# Varying an antibody Fv against fission yeast eIF3m

The target was eukaryotic translation initiation factor 3 subunit M (eIF3m) from Schizosaccharomyces pombe.

Target sequence: DDEQSFAFLLEAVKMDNSTADEAVRELVQRAVNSPKYFFFDDIVTLPPVQQLEQSTLQLLGILSGGMTDDYVSWVAENHAHCQHQKFDEDAIARKMKLLTIASLATQAPNNTLSYGDVAKSLKIDENEVELWIIDVIRAGLVEGRMSQLTKTLSIHRSSY

Starting Fv, with VH and VL each numbered sequentially: VH: EVTLKESGPALVKPTQTLTLTCTFSGFSLSDQGVAVGWIRQPPGKALEWLANIYINDDKFYNPSLKNRLTISKDTSKNQVVLTMTNMDPVDTATYYCARLDLGYMDVWGQGTMVTVSS VL: DIQMTQSPSSLSASVGDRVTITCLASEDIYSSLAWYQQKPGKAPKLLIYAASSLQSGVPSRFSGSGSGTDYTLTISSLQPEDFATYYCQQEYAIPRTFGGGTKVEIK

Modelled complex:
Amino acid sequence: DDEQSFAFLLEAVKMDNSTADEAVRELVQRAVNSPKYFFFDDIVTLPPVQQLEQSTLQLLGILSGGMTDDYVSWVAENHAHCQHQKFDEDAIARKMKLLTIASLATQAPNNTLSYGDVAKSLKIDENEVELWIIDVIRAGLVEGRMSQLTKTLSIHRSSY
Amino acid sequence: EVTLKESGPALVKPTQTLTLTCTFSGFSLSDQGVAVGWIRQPPGKALEWLANIYINDDKFYNPSLKNRLTISKDTSKNQVVLTMTNMDPVDTATYYCARLDLGYMDVWGQGTMVTVSS
Amino acid sequence: DIQMTQSPSSLSASVGDRVTITCLASEDIYSSLAWYQQKPGKAPKLLIYAASSLQSGVPSRFSGSGSGTDYTLTISSLQPEDFATYYCQQEYAIPRTFGGGTKVEIK
């Protein structure tokens, strides 16, 4: 339902470079707040999106290629912007942690990502890492096997 | 131990450009959520925020002073520099640099007094 | 710009007194508020961030509360070293703005 209307909106904006500003902002708001949308290259490259204000473009850039640290810095300067645009700061923070793990997985040497590296990148206790890895797998961003014995994720596939 | 120290001239003539350097130690601009910023306080008056800079060179300025301020960094020297053009006697103040942690100014330098007078 | 109005502008209190300082924002700042202590000739010191979170190393007699536009700093039992001027500051919007300050004098 909401996913179908989001997909329709995304296609409408892709098809019409002169899409009304309100519709473009709704697309961006829904994408950044959605717990299920992760691929921001598709949005940031759209010509009507590129006309949005600098703060919004910075956030979209972080979502398309940045890490948790980039978002933490951005949000500290953009609380009012988030309120005005109805961006859910906590939803985006969670999304950034998932995207950061996906990025680490894609870059992991020998297709092995240590829990320690995840903990360092997310600034969390190592004991929390498995729950986040479960979430990133459930999001469809990474396929792999966790090992409590070695404290690693063996990566079979990364979609990110 | 985190420290910051401001350096620059104590006296500036009207219309001149003020350049202040903040030298810091005990942290890195690469630390998560960290910036260095500048704040001033005219004698006996409230504090006024001036500018912040992040490791990725994102810069944020007080809009009322935007045309007069430039902030820059030299990470190899652990320094942040503030330049303020067209100084006026109303700009007389103590100038502070501070570390921002998640947007909050959690450690301040001791401040440097800048007097703008003929 | 978001205007921050502090009250009172000054107060006198005895050691041991409970002291309350208020800060009113001209619009909702969503608890993005800090409190600072500044002693004469010294730089400000962060006491409270995010309206109610106590900064490391700050005595527990300091507390912050409030939401929306109305915020309060409380010193539960005033000590001689608490003689200072206190400032609130909103971190919600650029430019960051400070209140006018509250001078606390020990009587």
């Amino acid at each position: 339902d909401d996913e179908q209307s989001f997909a329709f909106l995304l296609e409408a904006v892709k098809m019409d470079n002169s899409t009304a500003d309100e519709a473009v902002r709704e697309l961006v708001q829904r994408a950044v707040n959605s717990p299920k949308y992760f691929f921001f290259d598709d949005i940031v490259t759209l010509p009507p999106v590129q006309q949005l204000e600098q703060s919004t473009l910075q956030l979209l850039g972080i979502l398309s290629g940045g890490m948790t640290d980039d978002y933490v810095s951005w949000v500290a300067e953009n609380h009012a912007h988030c309120q005005h645009q109805k961006f859910d700061e906590d939803a985006i923070a969670r999304k950034m942690k998932l995207l950061t793990i996906a990025s680490l997985a894609t870059q992991a040497p020998n297709n092995t990502l240590s829990y320690g590296d995840v903990a360092k990148s997310l600034k969390i206790d190592e004991n929390e890492v498995e729950l986040w890895i479960i979430d990133v797998i459930r999001a469809g961003l990474v396929e792999g096997r966790m090992s409590q014995l070695t404290k690693t994720l063996s990566i079979h596939r990364s979609s990110y | 131990e985190v420290t910051l120290k401001e350096s620059g001239p104590a006296l500036v003539k009207p219309t001149q450009t003020l350049t202040l350097t903040c030298t810091f130690s005990g942290f890195s601009l690469s630390d998560q959520g960290v910036a260095v910023g500048w704040i001033r306080q005219p004698p006996g008056k409230a504090l006024e925020w001036l500018a912040n800079i992040y490791i990725n060179d994102d810069k944020f300025y007080n809009p009322s002073l935007k045309n007069r301020l430039t902030i820059s960094k030299d990470t190899s020297k652990n320094q942040v520099v503030l330049t303020m053009t067209n100084m006026d006697p109303v700009d007389t103040a103590t100038y502070y640099c501070a570390r921002l942690d998640l947007g909050y100014m959690d450690v301040w330098g001791q401040g440097t007094m800048v007097t703008v007078s003929s | 710009d978001i205007q921050m109005t502090q009250s009172p502008s000054s107060l006198s209190a005895s050691v041991g007194d409970r002291v309350t300082i208020t800060c009113l924002a001209s619009e909702d700042i969503y608890s993005s508020l800090a409190w600072y202590q500044q002693k004469p000739g010294k730089a400000p010191k962060l006491l409270i961030y995010a309206a109610s979170s106590l900064q490391s190393g700050v005595p527990s007699r300091f507390s912050g509360s409030g939401s929306g536009t109305d915020y309060t700093l409380t010193i539960s039992s005033l000590q001689p070293e608490d003689f200072a001027t206190y400032y609130c500051q909103q971190e919600y919007a650029i430019p960051r703005t400070f209140g006018g300050g509250t001078k606390v004098e020990i009587k």

All structures and outcomes described here came from computational prediction, and none was measured.

## Trial 1: Histidine at VH 60

Histidine in place of VH Phe60 was predicted to be severely damaging. The phenylalanine, in CDR-H2, had rested against target Glu77. With a smaller, more polar ring there, the Fv could not be placed reliably, suggesting that this contact needed a broader aromatic face. The starting design remained the incumbent.

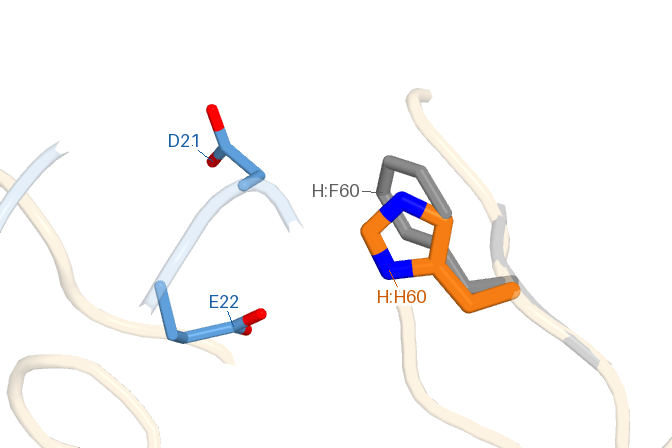
Histidine (orange) in place of VH Phe60 (gray), with target Asp21 and Glu22 in blue and the old binder overlaid on the new pose. Here and below, any dashes link polar atoms that lie close in one sampled model; the discussion ignores those that don't recur across predictions.

## Trial 2: Tyrosine at VL 91

With tyrosine in place of VL Glu91, computed binding went down sharply. This CDR-L3 glutamate had formed a hydrogen bond with target His79, whereas the variant had no dependable binding mode. The ring may have been too bulky for the position, and the change was dropped.

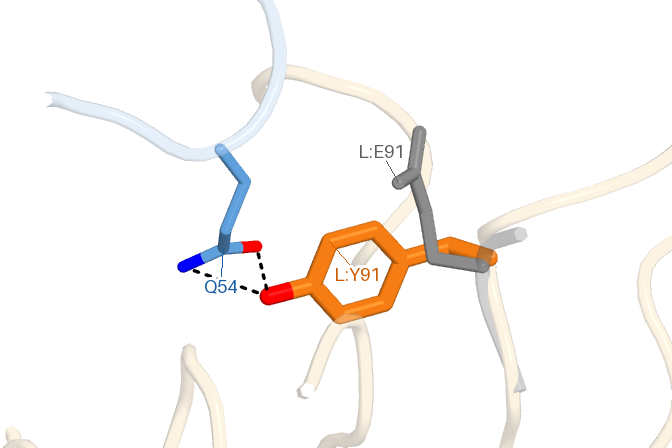
Tyrosine in place of VL Glu91, with target Gln54 and the old binder overlaid on the new pose.

## Trial 3: Tyrosine at VH 60

Tyrosine in place of VH Phe60 raised predicted affinity, and the variant became the incumbent. Like phenylalanine, it lay against target Glu77. Together with the histidine result, this suggested a preference for a six-membered aromatic ring. The added hydroxyl made no identified hydrogen bond, so the contacts left the gain unexplained.

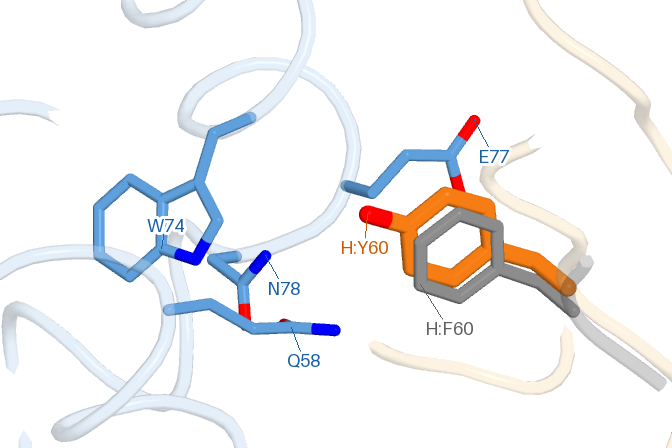
Tyrosine in place of VH Phe60, with target Gln58, Trp74, Glu77 and Asn78.

## Trial 4: Changes at VH 32, VL 30 and VL 93

Tyrosine in place of VH Gln32, glutamine in place of VL Tyr30 and phenylalanine in place of VL Ala93 together lowered predicted affinity steeply. In CDR-H1, the tyrosine kept glutamine's contacts with target Asp69, Val72 and Lys123 and added Thr68, but lost the hydrogen bond to Asp69. In CDR-L1, the contact with target Gln83 disappeared.

VL Phe93, in CDR-L3, pressed against target Ala80, which alanine had only grazed. Elsewhere, VH Leu102 met target Val72, and VL Tyr92 gained a hydrogen bond to target Gln83. These additions apparently did not offset the losses, though no single change could be blamed. All three were discarded.

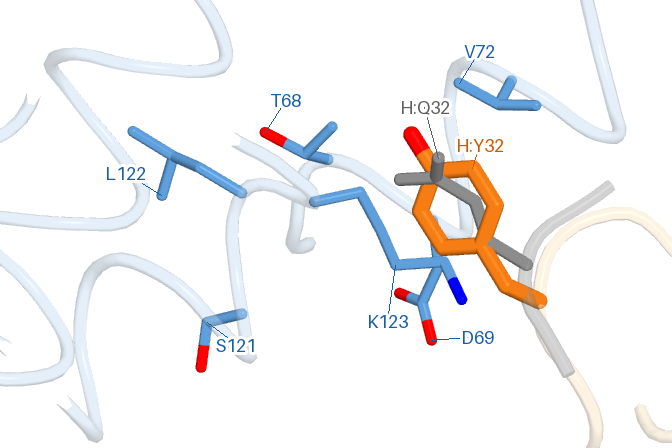
Tyrosine in place of VH Gln32, with target residues including Thr68, Asp69, Val72 and Lys123.

## Trial 5: Aspartate at VH 33

Aspartate in place of VH Gly33 was predicted to be highly damaging. The CDR-H1 glycine had just brushed target Val72 and Ser73, and the variant could not be positioned with confidence. A side chain here may have crowded the target helix or brought negative charge too near its Asp69 and Asp70. Glycine stayed.

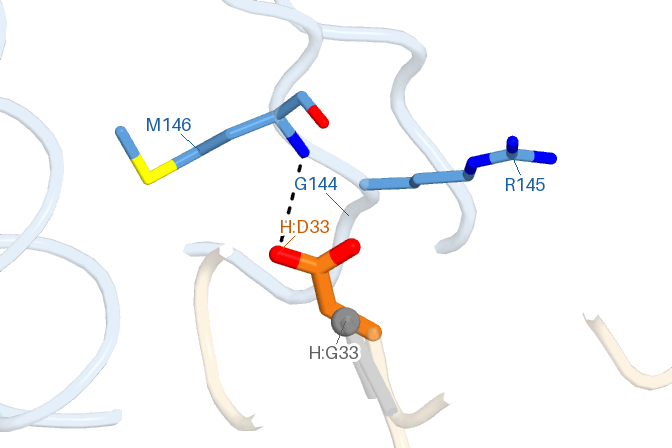
Aspartate in place of VH Gly33, with target Gly144, Arg145 and Met146 and the old binder overlaid on the new pose.

## Trial 6: Changes at VH 32, VH 55 and VL 32

With arginine in place of VH Gln32, tryptophan in place of VH Ile55 and tyrosine in place of VL Ser32, computed binding went up. The arginine gave up contact with target Val72, but formed salt bridges with Asp69 and Asp70 and a backbone hydrogen bond to Lys123. In CDR-H2, where isoleucine had made no consistent contact, tryptophan covered the same aspartates and hydrogen-bonded to target Ser73.

In CDR-L1, serine had scarcely reached target His79. Tyrosine lay against it and formed hydrogen bonds with both it and target Glu89. VL Arg96 also gained a hydrogen bond to the backbone of target Ala76. Longer reach and complementary charge plausibly helped, but the contributions could not be separated. All three changes entered the incumbent.

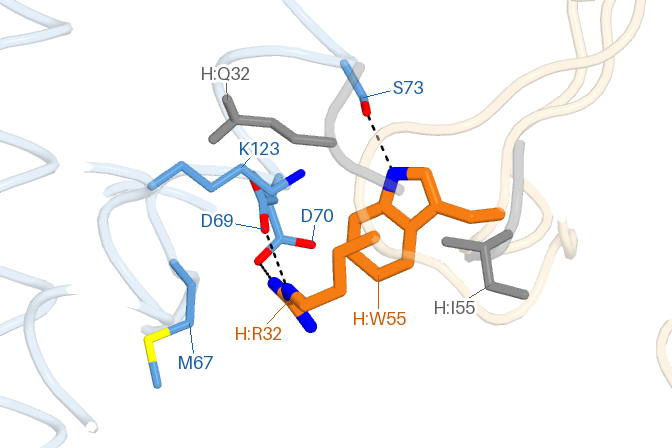
Arginine in place of VH Gln32 and tryptophan in place of VH Ile55, with target Asp69, Asp70, Ser73 and Lys123 and the old binder overlaid on the new pose.

## Trial 7: Leucine at VH 32

Leucine in place of VH Arg32 caused a large fall in predicted affinity. Arginine had paired with target Asp69 and Asp70, and without it no reliable complex emerged. Leucine offers neither charge nor side-chain hydrogen bonds, probably a poor match for this acidic patch. Arginine was retained.

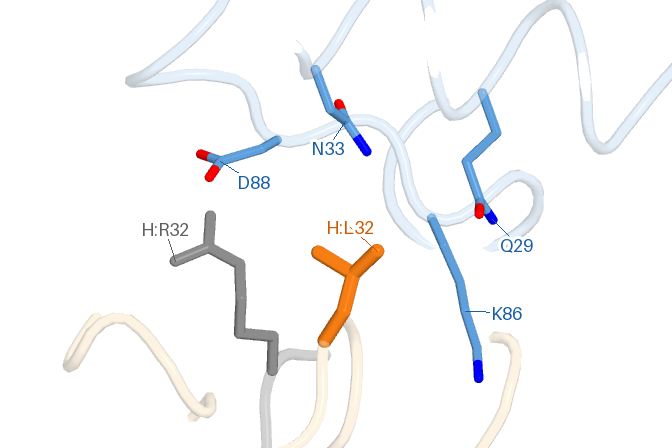
Leucine in place of VH Arg32, with target Gln29, Asn33, Lys86 and Asp88 and the old binder overlaid on the new pose.

## Trial 8: Changes at VH 55 and VL 92

Isoleucine in place of VH Trp55, combined with histidine in place of VL Tyr92, was predicted to be severely damaging. The tryptophan had covered target Asp69 and Asp70. The CDR-L3 tyrosine had nestled against target His79, Ala80 and Gln83, its backbone hydrogen-bonded to that of Ala80. The variant's placement was uncertain, and losing either large ring could have been responsible. The incumbent stood.

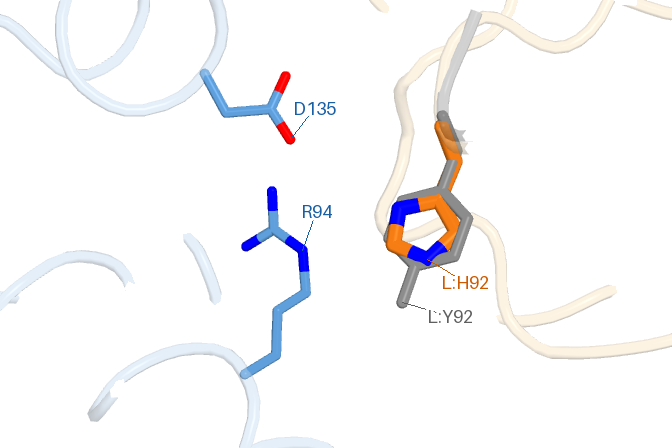
Histidine in place of VL Tyr92, with target Arg94 and Asp135 and the old binder overlaid on the new pose.

## Trial 9: Changes at VH 55 and VL 30

With isoleucine in place of VH Trp55 and serine in place of VL Tyr30, computed binding went far down. The rings that had met target Asp69, Asp70 and Gln83 were gone, and no convincing arrangement remained. Tryptophan loss was shared with trial 8, making it a suspect, although it was not tested alone. Neither change was kept.

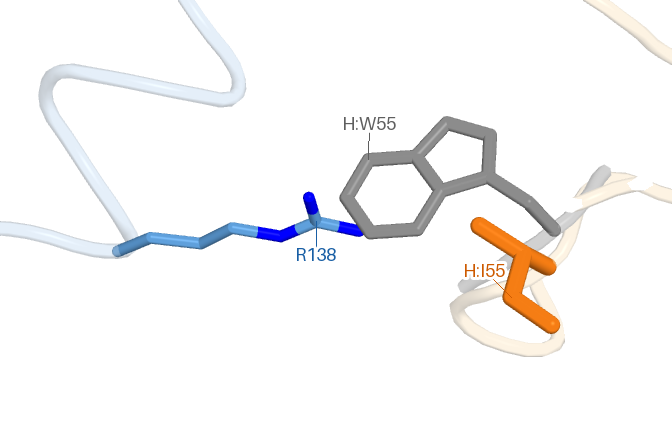
Isoleucine in place of VH Trp55, with target Arg138 and the old binder overlaid on the new pose.

## Trial 10: Valine at VL 91

Valine in place of VL Glu91 lowered predicted affinity. In this incumbent, glutamate only skimmed target Ala76 and His79, and valine did likewise. VL Tyr30 even gained a hydrogen bond to target Gln83, so the contacts did not account for the decline. Valine was set aside.

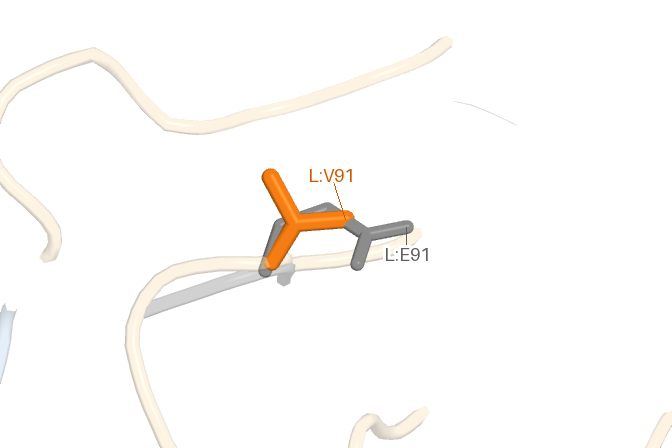
Valine in place of VL Glu91, with no target residue close enough to draw.

## Trial 11: Alanine at VL 91

Alanine in place of VL Glu91 was predicted to be tolerated, with about the same computed binding. Contact with target Ala76 and His79 stayed marginal, while VH Asn56 picked up a hydrogen bond to target Asp70. Glutamate's charge appeared dispensable, but the incumbent was unchanged.

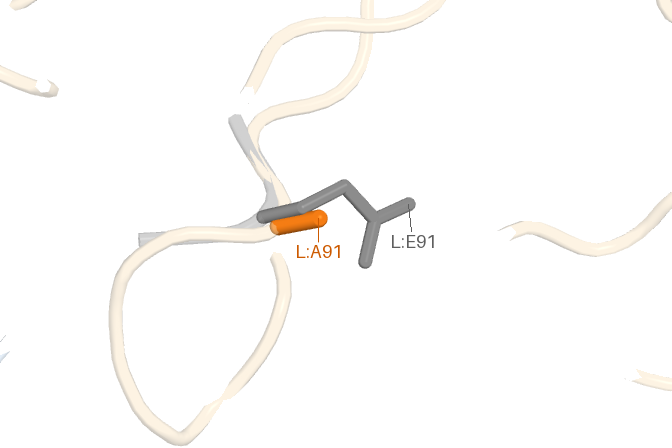
Alanine in place of VL Glu91, with no target residue close enough to draw.

## Trial 12: Serine at VL 91

Serine in place of VL Glu91 was predicted to be advantageous and was carried forward. It too only grazed target Ala76 and His79, and VL Arg96 lost its hydrogen bond to the Ala76 backbone, so direct contacts offered no explanation. One reading of the series was that both small size and polarity suited this position, and serine combined them.

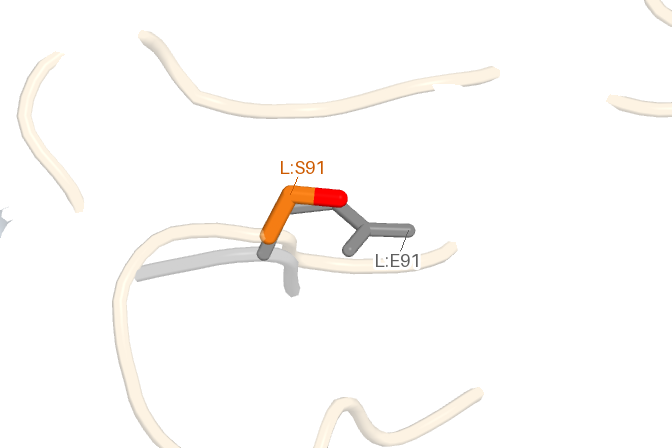
Serine in place of VL Glu91, with no target residue close enough to draw.

## Trial 13: Changes at VH 102 and VL 30

Isoleucine in place of VH Leu102 and serine in place of VL Tyr30 left predicted affinity about level. In CDR-H3, either isomer made only glancing contact with target Val72 and Ala76. Serine gave up most of the contact with target Gln83 at little apparent cost, which pointed further toward tryptophan loss as the problem in trial 9. Neither change was adopted.

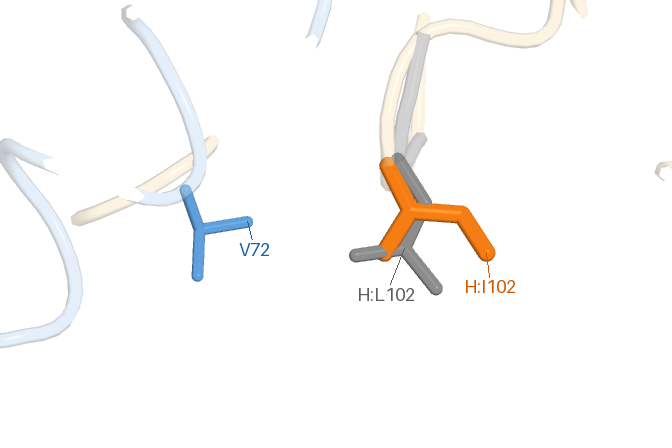
Isoleucine in place of VH Leu102, with target Val72.

## Trial 14: Lysine at VH 32

With lysine in place of VH Arg32, computed binding held roughly steady. Lysine preserved the contact with target Asp69 and the backbone hydrogen bond to Lys123, but not the salt bridges. Positive charge near the aspartates may therefore have mattered more than exact pairing. The incumbent kept arginine.

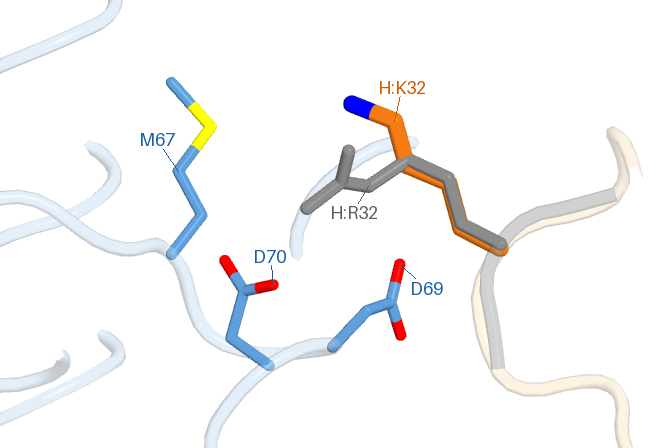
Lysine in place of VH Arg32, with target Met67, Asp69 and Asp70.

## What the predictions favored

The best design came from trial 12, with a confidently modelled interface and predicted binding far above that of the start. It carried VH Arg32, Trp55 and Tyr60, plus VL Tyr32 and Ser91.

Final sequence: VH: EVTLKESGPALVKPTQTLTLTCTFSGFSLSDRGVAVGWIRQPPGKALEWLANIYWNDDKYYNPSLKNRLTISKDTSKNQVVLTMTNMDPVDTATYYCARLDLGYMDVWGQGTMVTVSS VL: DIQMTQSPSSLSASVGDRVTITCLASEDIYSYLAWYQQKPGKAPKLLIYAASSLQSGVPSRFSGSGSGTDYTLTISSLQPEDFATYYCQQSYAIPRTFGGGTKVEIK

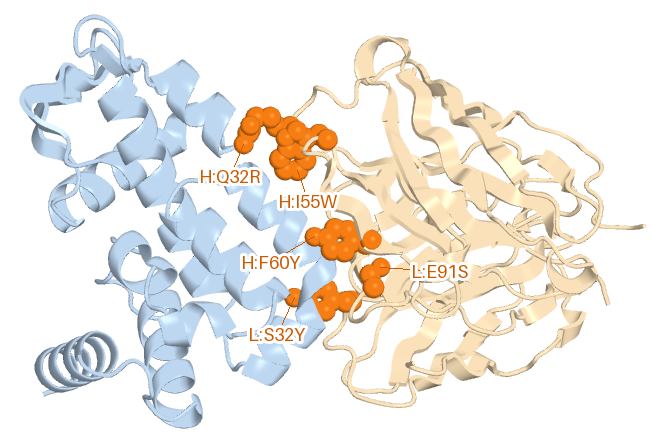
The final complex, with the target pale blue, the binder pale orange and side chains that differ from the start as orange spheres.

At target Asp69 and Asp70, the predictions favored arginine or lysine at VH 32 and, on evidence from combined changes, tryptophan at VH 55. Around target Glu77, they preferred tyrosine to phenylalanine at VH 60. That glutamate also took hydrogen bonds from VH Asn52 and Tyr54 and a salt bridge from VL Arg96, none of which was varied. Around target His79, VL Tyr32 and Tyr92 supplied aromatic contacts and hydrogen bonds, though neither was tested alone, and serine did best at VL 91. VL 30 and VH 102 seemed more forgiving.

The predictions argued against leucine at VH 32, aspartate at VH 33, histidine at VH 60, and tyrosine or valine at VL 91. Overall, they favored meeting this acidic, helical surface with positive charges and large aromatic side chains able to form hydrogen bonds.